Scientist: Which surface of the ribosomal protein S18 acetylase RimI from Streptomyces does this 86-residue minibinder cover?

Target: MDITIRRARDEELDAIGELTAQVYLGDGLLDFGDSDPYLTTLRDARRRAAEAELLVAADAASDEVLGAVAFAVYGGGYAELARPGEGEFRMLAVRPQSRRRGAAEALVRACLDRGRALGLRRIVISSQQSMTAAHRLYERLGFVRAPERDWSPIAKSDLTLWAFTVEL

Starting binder: NDDEDEAAEKFLVSREDYLLFLKPLLKKRGMDETFEEMKKEVSDGKKLNLNEIEDLFEKHVNKEAFQAFLKHLALYKLGVGPSAAV

This is the structural model for those sequences.
């Protein structure tokens, strides 16, 4: 069974937003469950597609969307951590029932390929410290910890987001 | 430290955003009455800095709850979220 990586179509955007929201919710990444305010941001795939490159992993036979990721370049509206010459990706999500098919890996590799095609020097990402399965995926694909890029997004918070980078 | 306190003083949160994050946090903890008390302490149209919000949490809840509030404010307000994948 093969997976196709492509840009999201306009008619898919609402479904992709819901897919992303349900993945975060189902994986226990939202402390307030159905009431979590972050769900509004996660559902807004239209903004992601307008301000970044919204990529999907689709079933090659059925064209069903299995997962998505937003790829952004420094200076774009969805880049939070990237510096000049860098890209980043955010909101990587794969349907639970479609996991173990390599969709997440394929999406991340597509981000690396896009960065190379654009002549970027590296890809950077932020991750919560507790997301160990995601960390293992990144490390398999050549990402390394970049502790000097770790950051706390808000004053007085004990939250520190871990940075990972890969040279292209 | 003084630099962190200065940054916190300049970070303003509207009453609407304050309540948006406060309500689900306290509801999860079974503290609906505390939510109403904390809501009453903030006038319509007021903006709060993070030091004022910290003081409200120390008065009515605890430091751990303040940290949870800051985490969700950061995720929502600043749009910084890690990827979910497996």
């Amino acid at each position: 069974m093969d997976i196709t990586i492509r840009r999201a179509r306009d008619e898919e955007l609402d479904a992709i937003g819901e897919l992303t929201a349900q993945v975060y919710l189902g994986d226990g990444l939202l402390d307030f469950g159905d009431s979590d305010p972050y769900l509004t941001t996660l559902r807004d795939a239209r903004r992601r597609a307008a301000e970044a490159e919204l990529l999907v992993a689709a079933d090659a036979a059925s064209d069903e969307v299995l997962g998505a990721v937003a790829f952004a370049v420094y200076g774009g509206g969805y880049a939070e951590l990237a510096r000049p010459g860098e890209g980043e990706f955010r909101m990587l999500a794969v349907r639970p029932q479609s996991r173990r098919r390599g969709a997440a890996e394929a999406l991340v590799r597509a981000c690396l390929d896009r960065g190379r095609a654009l002549g970027l020097r590296r890809i950077v990402i932020s991750s919560q410290q507790s997301m160990t399965a995601a960390h293992r995926l990144y490390e398999r694909l050549g990402f390394v910890r970049a502790p000097e890029r770790d950051w706390s997004p808000i004053a007085k918070s004990d939250l520190t987001l871990w940075a990972f980078t890969v040279e292209l | 430290n003084d630099d962190e306190d200065e940054a916190a003083e300049k970070f303003l949160v509207s009453r609407e955003d304050y309540l948006l994050f406060l309500k689900p946090l306290l509801k999860k903890r079974g503290m609906d009455e505390t939510f109403e008390e904390m809501k009453k302490e903030v006038s319509d149209g007021k903006k709060l800095n993070l030091n004022e919000i910290e003081d409200l949490f120390e008065k009515h809840v605890n430091k751990e709850a303040f940290q949870a509030f800051l985490k969700h404010l950061a995720l929502y307000k600043l749009g910084v979220g890690p990827s979910a994948a497996v």

Colleague: Its helices cover the target's W151 to L161 loop and a patch around D31, F32 and P37, while its tail runs past the target's Y24, R90 and L92. None of these binders has been made or assayed; structures and binding effects alike are predictions.

Scientist: Is the mutant with H72L, G81Y and V86F an improvement or a regression?

Colleague: A predicted regression. Binder position 72 loses its hydrogen bond to target D31, which may outweigh the new packing of Y81 on target Y38 and F86 around target L92 and V94.

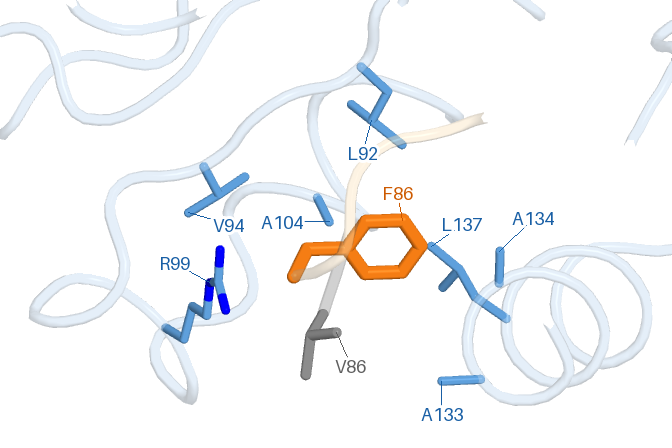
V86F near target L92, V94, A104 and L137, with the old side chain gray, the new one orange and target residues blue. These views use one predicted model apiece and draw its polar contacts as dashes; the text counts only contacts that most of the models share.

Scientist: Your verdict on A7S, L70F and A85L: tighter, looser or the same?

Colleague: Far looser, by prediction. Originally, L70 rests against target I154, K156 and S157, and A85 against target L92. The mutant cannot be placed reliably, so contacts offer no explanation.

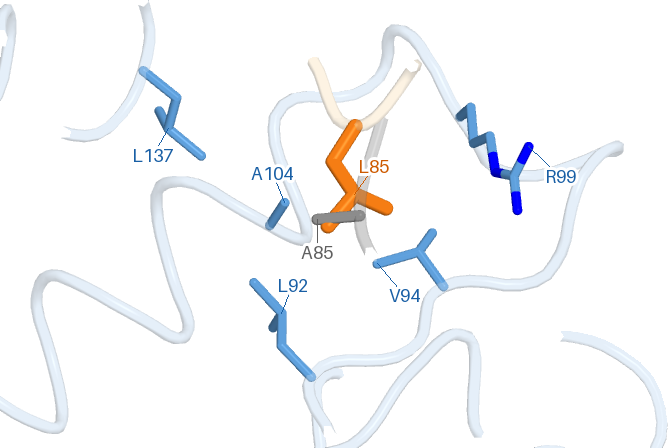
A85L near target L92, V94 and R99.

Scientist: Do E4D, E54G and A74Y make the binder less effective?

Colleague: Yes, much less in the prediction. Again, its position is uncertain. Glycine cannot keep E54's salt bridge to target K156, and tyrosine may crowd target P153 and I154, where A74 fits.

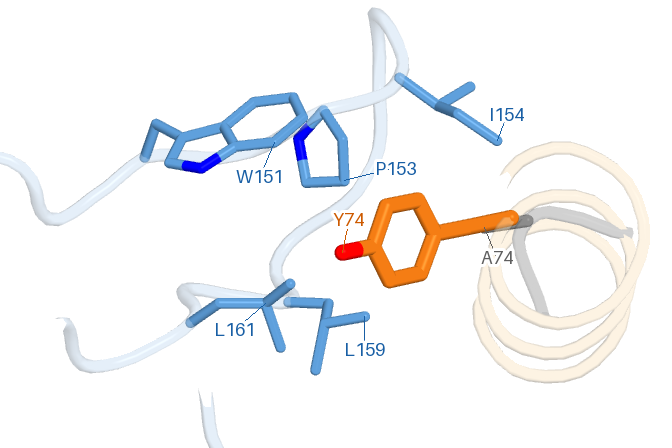
A74Y near target W151, P153 and I154.

Scientist: Would F21V, M31Q and L78F make binding weaker or stronger?

Colleague: Stronger is the expectation, and all three enter the running best. In helix 5, F78 keeps leucine's contact with target P153 and adds target I154 and a backbone hydrogen bond to target R90. V21 nearly loses target P37, and binder position 31 has no lasting contact either way. No substitution can be credited alone.

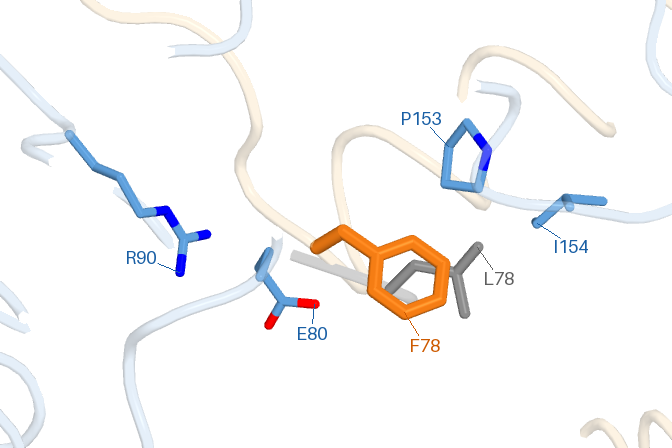
L78F near target R90, P153 and I154.

Scientist: Are Q67V, K71Y and F78W an improvement over that running best, or a regression?

Colleague: A computed regression. V67 gives up hydrogen bonds to the target backbone at K156 and D158, Y71 trades a salt bridge with target D31 for a hydrogen bond to target Q128, and W78 leaves target P153 and I154 for E80. The new contacts apparently fail to compensate.

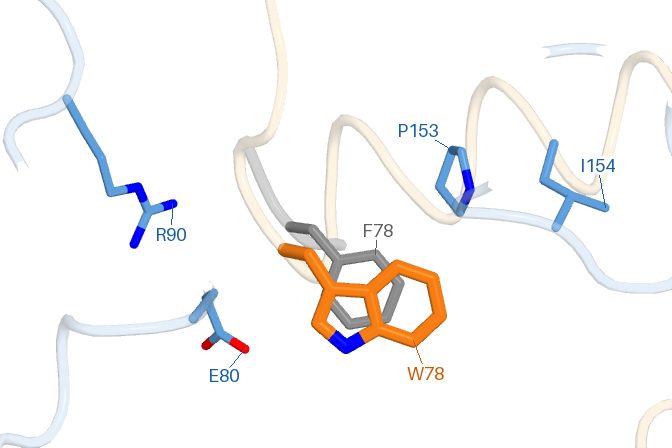
F78W near target E80, R90, P153 and I154.

Scientist: Tighter, looser or the same with H72Y, F78I and G81I?

Colleague: Looser, as modelled. Y72 keeps histidine's contacts, but I78 loses target I154 while gaining E80 and W151. I81 reaches target Y24, Q128 and M131, though its bulk may restrict the tail.

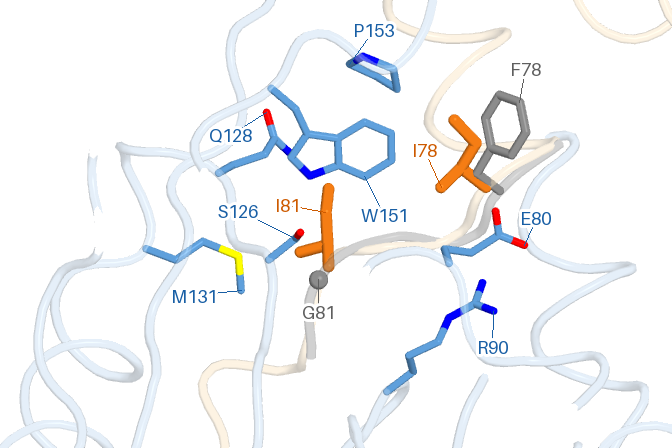
F78I and G81I near target E80, Q128, M131 and W151.

Scientist: Does L75Y render the binder less effective?

Colleague: No, it is predicted to be far more effective, and it joins the running best. This helix 5 residue still lies against target Y38, and now also touches and hydrogen-bonds to target Q128, which the binder's V80 and P82 engage too. A side chain with a polar tip may suit this partly polar site better than leucine.

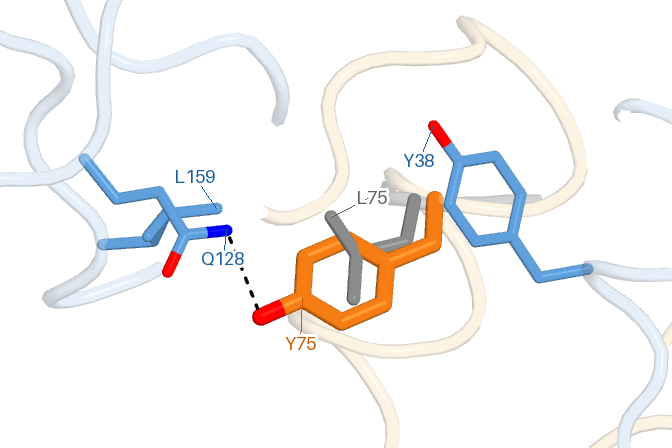
L75Y near target Y38, Q128 and L159.

Scientist: Would L70P bind more weakly or more strongly?

Colleague: More weakly, by prediction. Position 70 swaps target S157 for I154, and binder Q67 loses its hydrogen bond to the backbone of target K156. Proline lacks the amide hydrogen a helix uses, so it probably distorts helix 5.

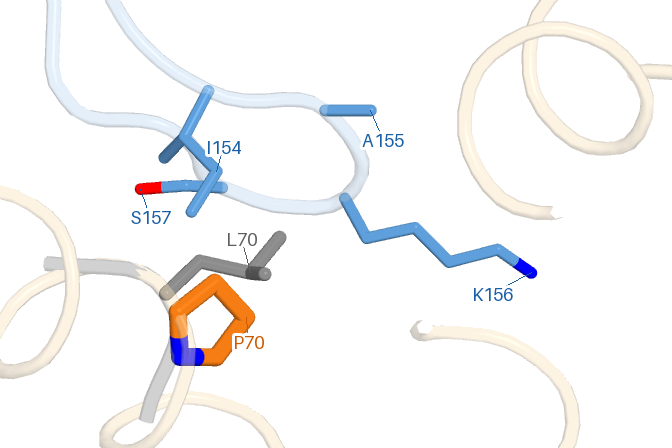
L70P near target I154, K156 and S157.

Scientist: Improvement or regression for R29I, Y75I and F78N?

Colleague: A large predicted regression. I75 keeps target Y38 but loses Q128, and N78 replaces packing against target P153 and I154 with a hydrogen bond to P153's backbone, plausibly a poor trade on a nonpolar patch. Binder position 29 makes no stable contact before or after.

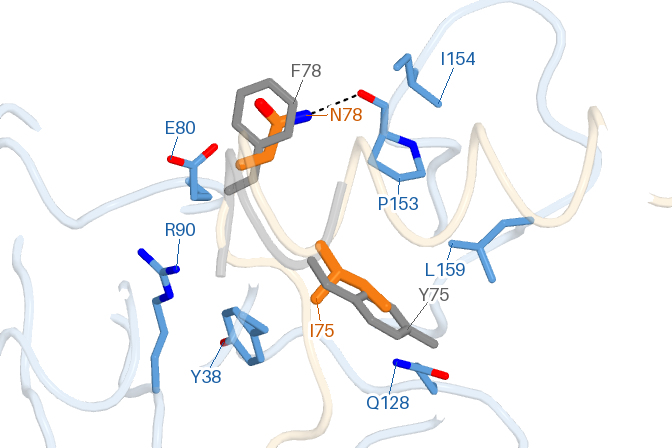
F78N and Y75I near target Y38, Q128, P153 and I154.

Scientist: What is the verdict on P24S, L70F and L73I?

Colleague: Much looser computed binding. In helix 2, S24 adds a hydrogen bond to the backbone of target S35. But F70 shifts from target K156 toward W151 and P153, and I73 loses target I154, suggesting that helix 5 fits this loop less well.

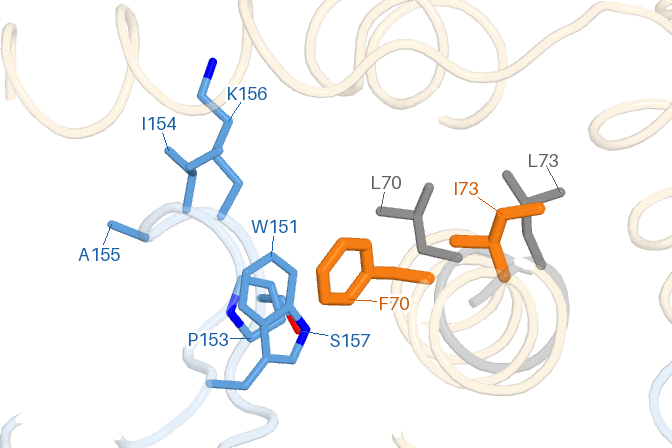
L70F and L73I near target W151, P153, I154 and K156.

Scientist: Is the binder less effective with G79W, P82H and A85Q?

Colleague: Yes, far less, as modelled. In the tail, W79 gains packing but loses backbone hydrogen bonds to target Y38 and R90, and Q85 loses those to target D27 and R99. H82 gives up proline's contacts with target L29, Q128 and M131. Larger side chains may pull the tail's backbone away from its partners.

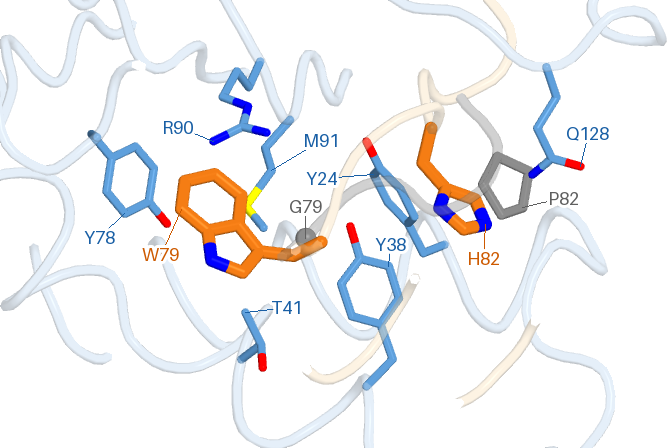
P82H and G79W near target Y24, Y38, R90 and M91.

Scientist: Weaker or stronger with G81D?

Colleague: Much weaker is the prediction. D81 keeps the backbone hydrogen bond to target Y38 and adds a bond to target Q128, but binder Y75 stops packing there and V80 loses its bond to it. A side chain here seems to displace its neighbours, and burying a charge could add to the cost.

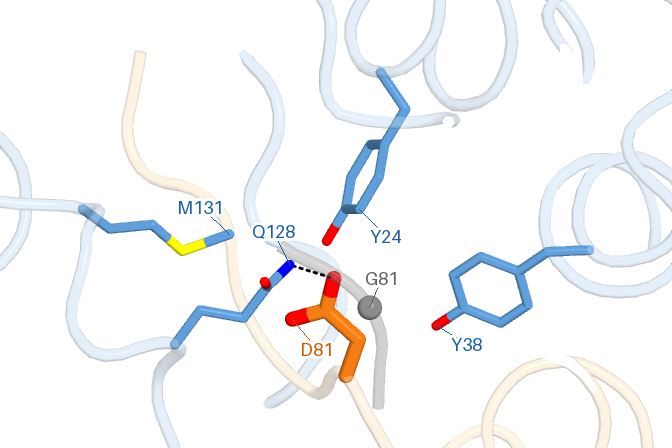
G81D near target Y38, Q128 and M131.

Scientist: Is H72Q an improvement or a regression?

Colleague: A large regression in predicted binding. Glutamine still hydrogen-bonds to target D31 and touches F32, but no longer packs against D31, and binder Y75 and V80 lose contacts with target Q128. Histidine's shape may matter as well as its hydrogen bond.

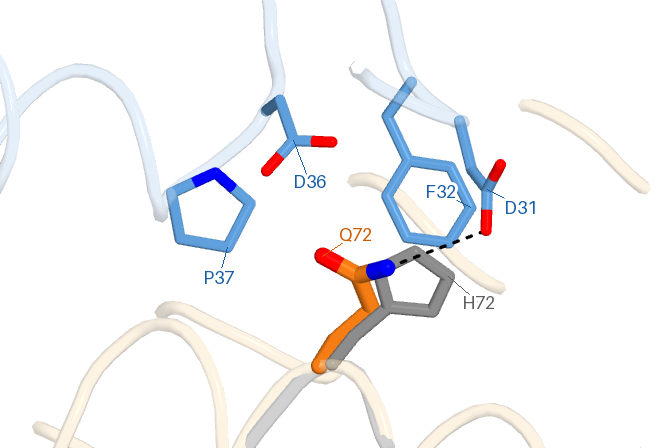
H72Q near target D31 and F32.

Scientist: And Y75Q: tighter, looser or the same?

Colleague: About the same by prediction, so the running best keeps Y75. Glutamine retains target Y38 but loses Q128, and some tail contacts go too. Tyrosine's bond to Q128 therefore looks dispensable, and the contacts don't explain why glutamine does as well.

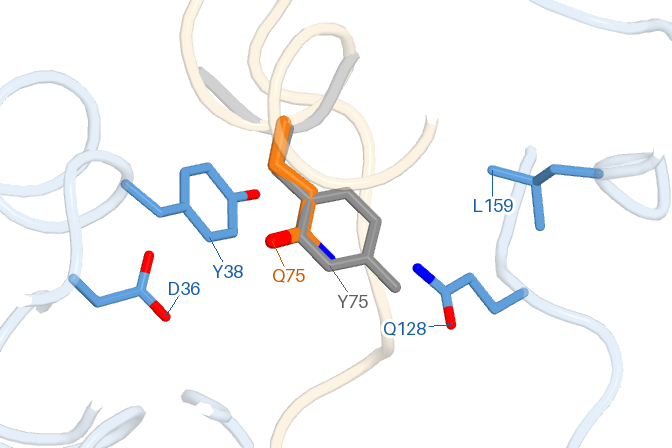
Y75Q near target Y38 and Q128.

Scientist: Does S83Y make it a less effective binder?

Colleague: Yes, in the prediction. This tail residue leaves target M131 for R90, S127 and the backbone of S126, while binder V80 loses its hydrogen bond to target Q128. Accommodating the ring may shift the tail.

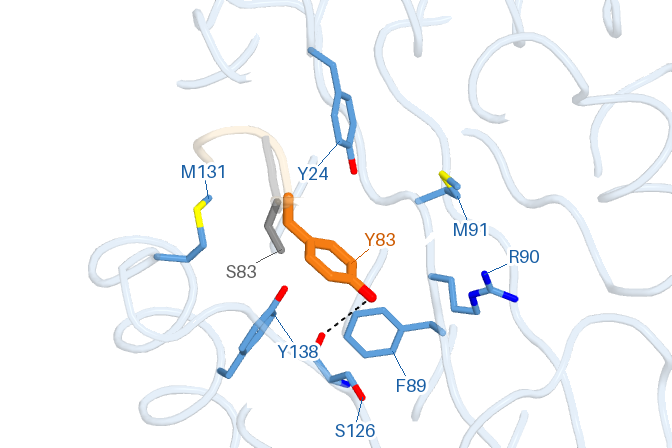
S83Y near target R90, S126 and M131.

Scientist: Would L25F, K71G and F78V weaken or strengthen binding?

Colleague: They are expected to weaken it greatly. F25 still touches target F32, but G71 loses the salt bridge to target D31 and may destabilize helix 5. V78 keeps target P153 and I154 but not the backbone bond to R90. Their shares cannot be separated.

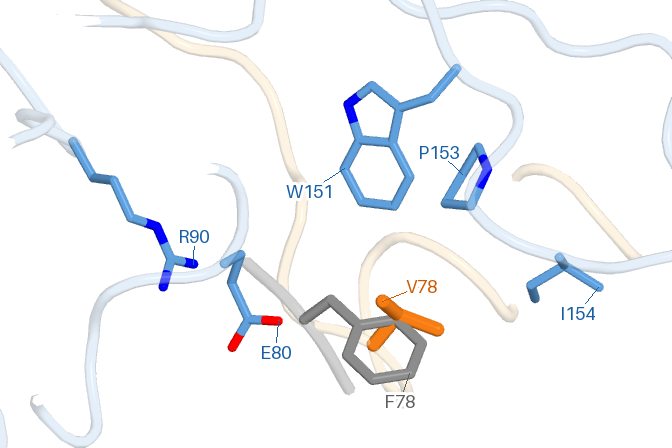
F78V near target R90, P153 and I154.

Scientist: Which design is best overall?

Colleague: The one carrying F21V, M31Q, L75Y and L78F. It is predicted to bind far better than the start, with a confidently modelled interface.

Final binder: NDDEDEAAEKFLVSREDYLLVLKPLLKKRGQDETFEEMKKEVSDGKKLNLNEIEDLFEKHVNKEAFQAFLKHLAYYKFGVGPSAAV

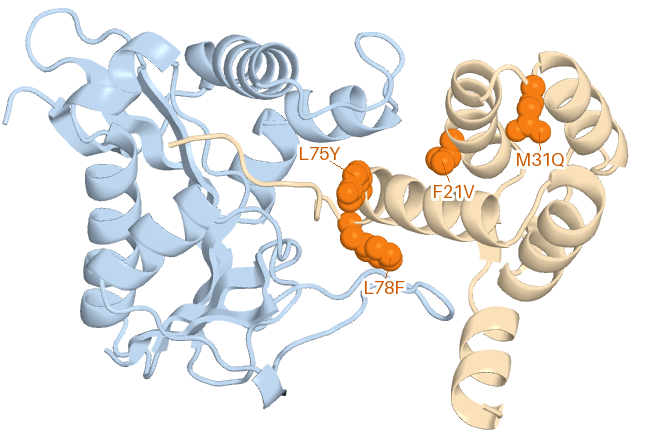
The final complex, with the target pale blue, the binder pale orange and side chains that differ from the start as orange spheres.

Scientist: What does this target want from a binder?

Colleague: The predictions favor an intact helix 5 carrying the interface. Its nonpolar L70, L73, small A74 and aromatic F78 lie along the target's P153 to S157 stretch, and Q67 hydrogen-bonds to that loop's backbone. Binder E4, D5 and E54 surround target K156, while K71 and H72 meet target D31. Many of these positions change only in groups or not at all, so their individual worth is uncertain.

Single substitutions give firmer guidance: the predictions favor histidine over glutamine at binder position 72, and tyrosine or glutamine over leucine at 75. In the tail, they favor compact G79, G81, P82 and S83, which appear to let the backbone reach target Y24, Y38, R90 and Q128. They argue against proline at 70, charge at 81 and bulk in that stretch of the tail, even when it brings new contacts.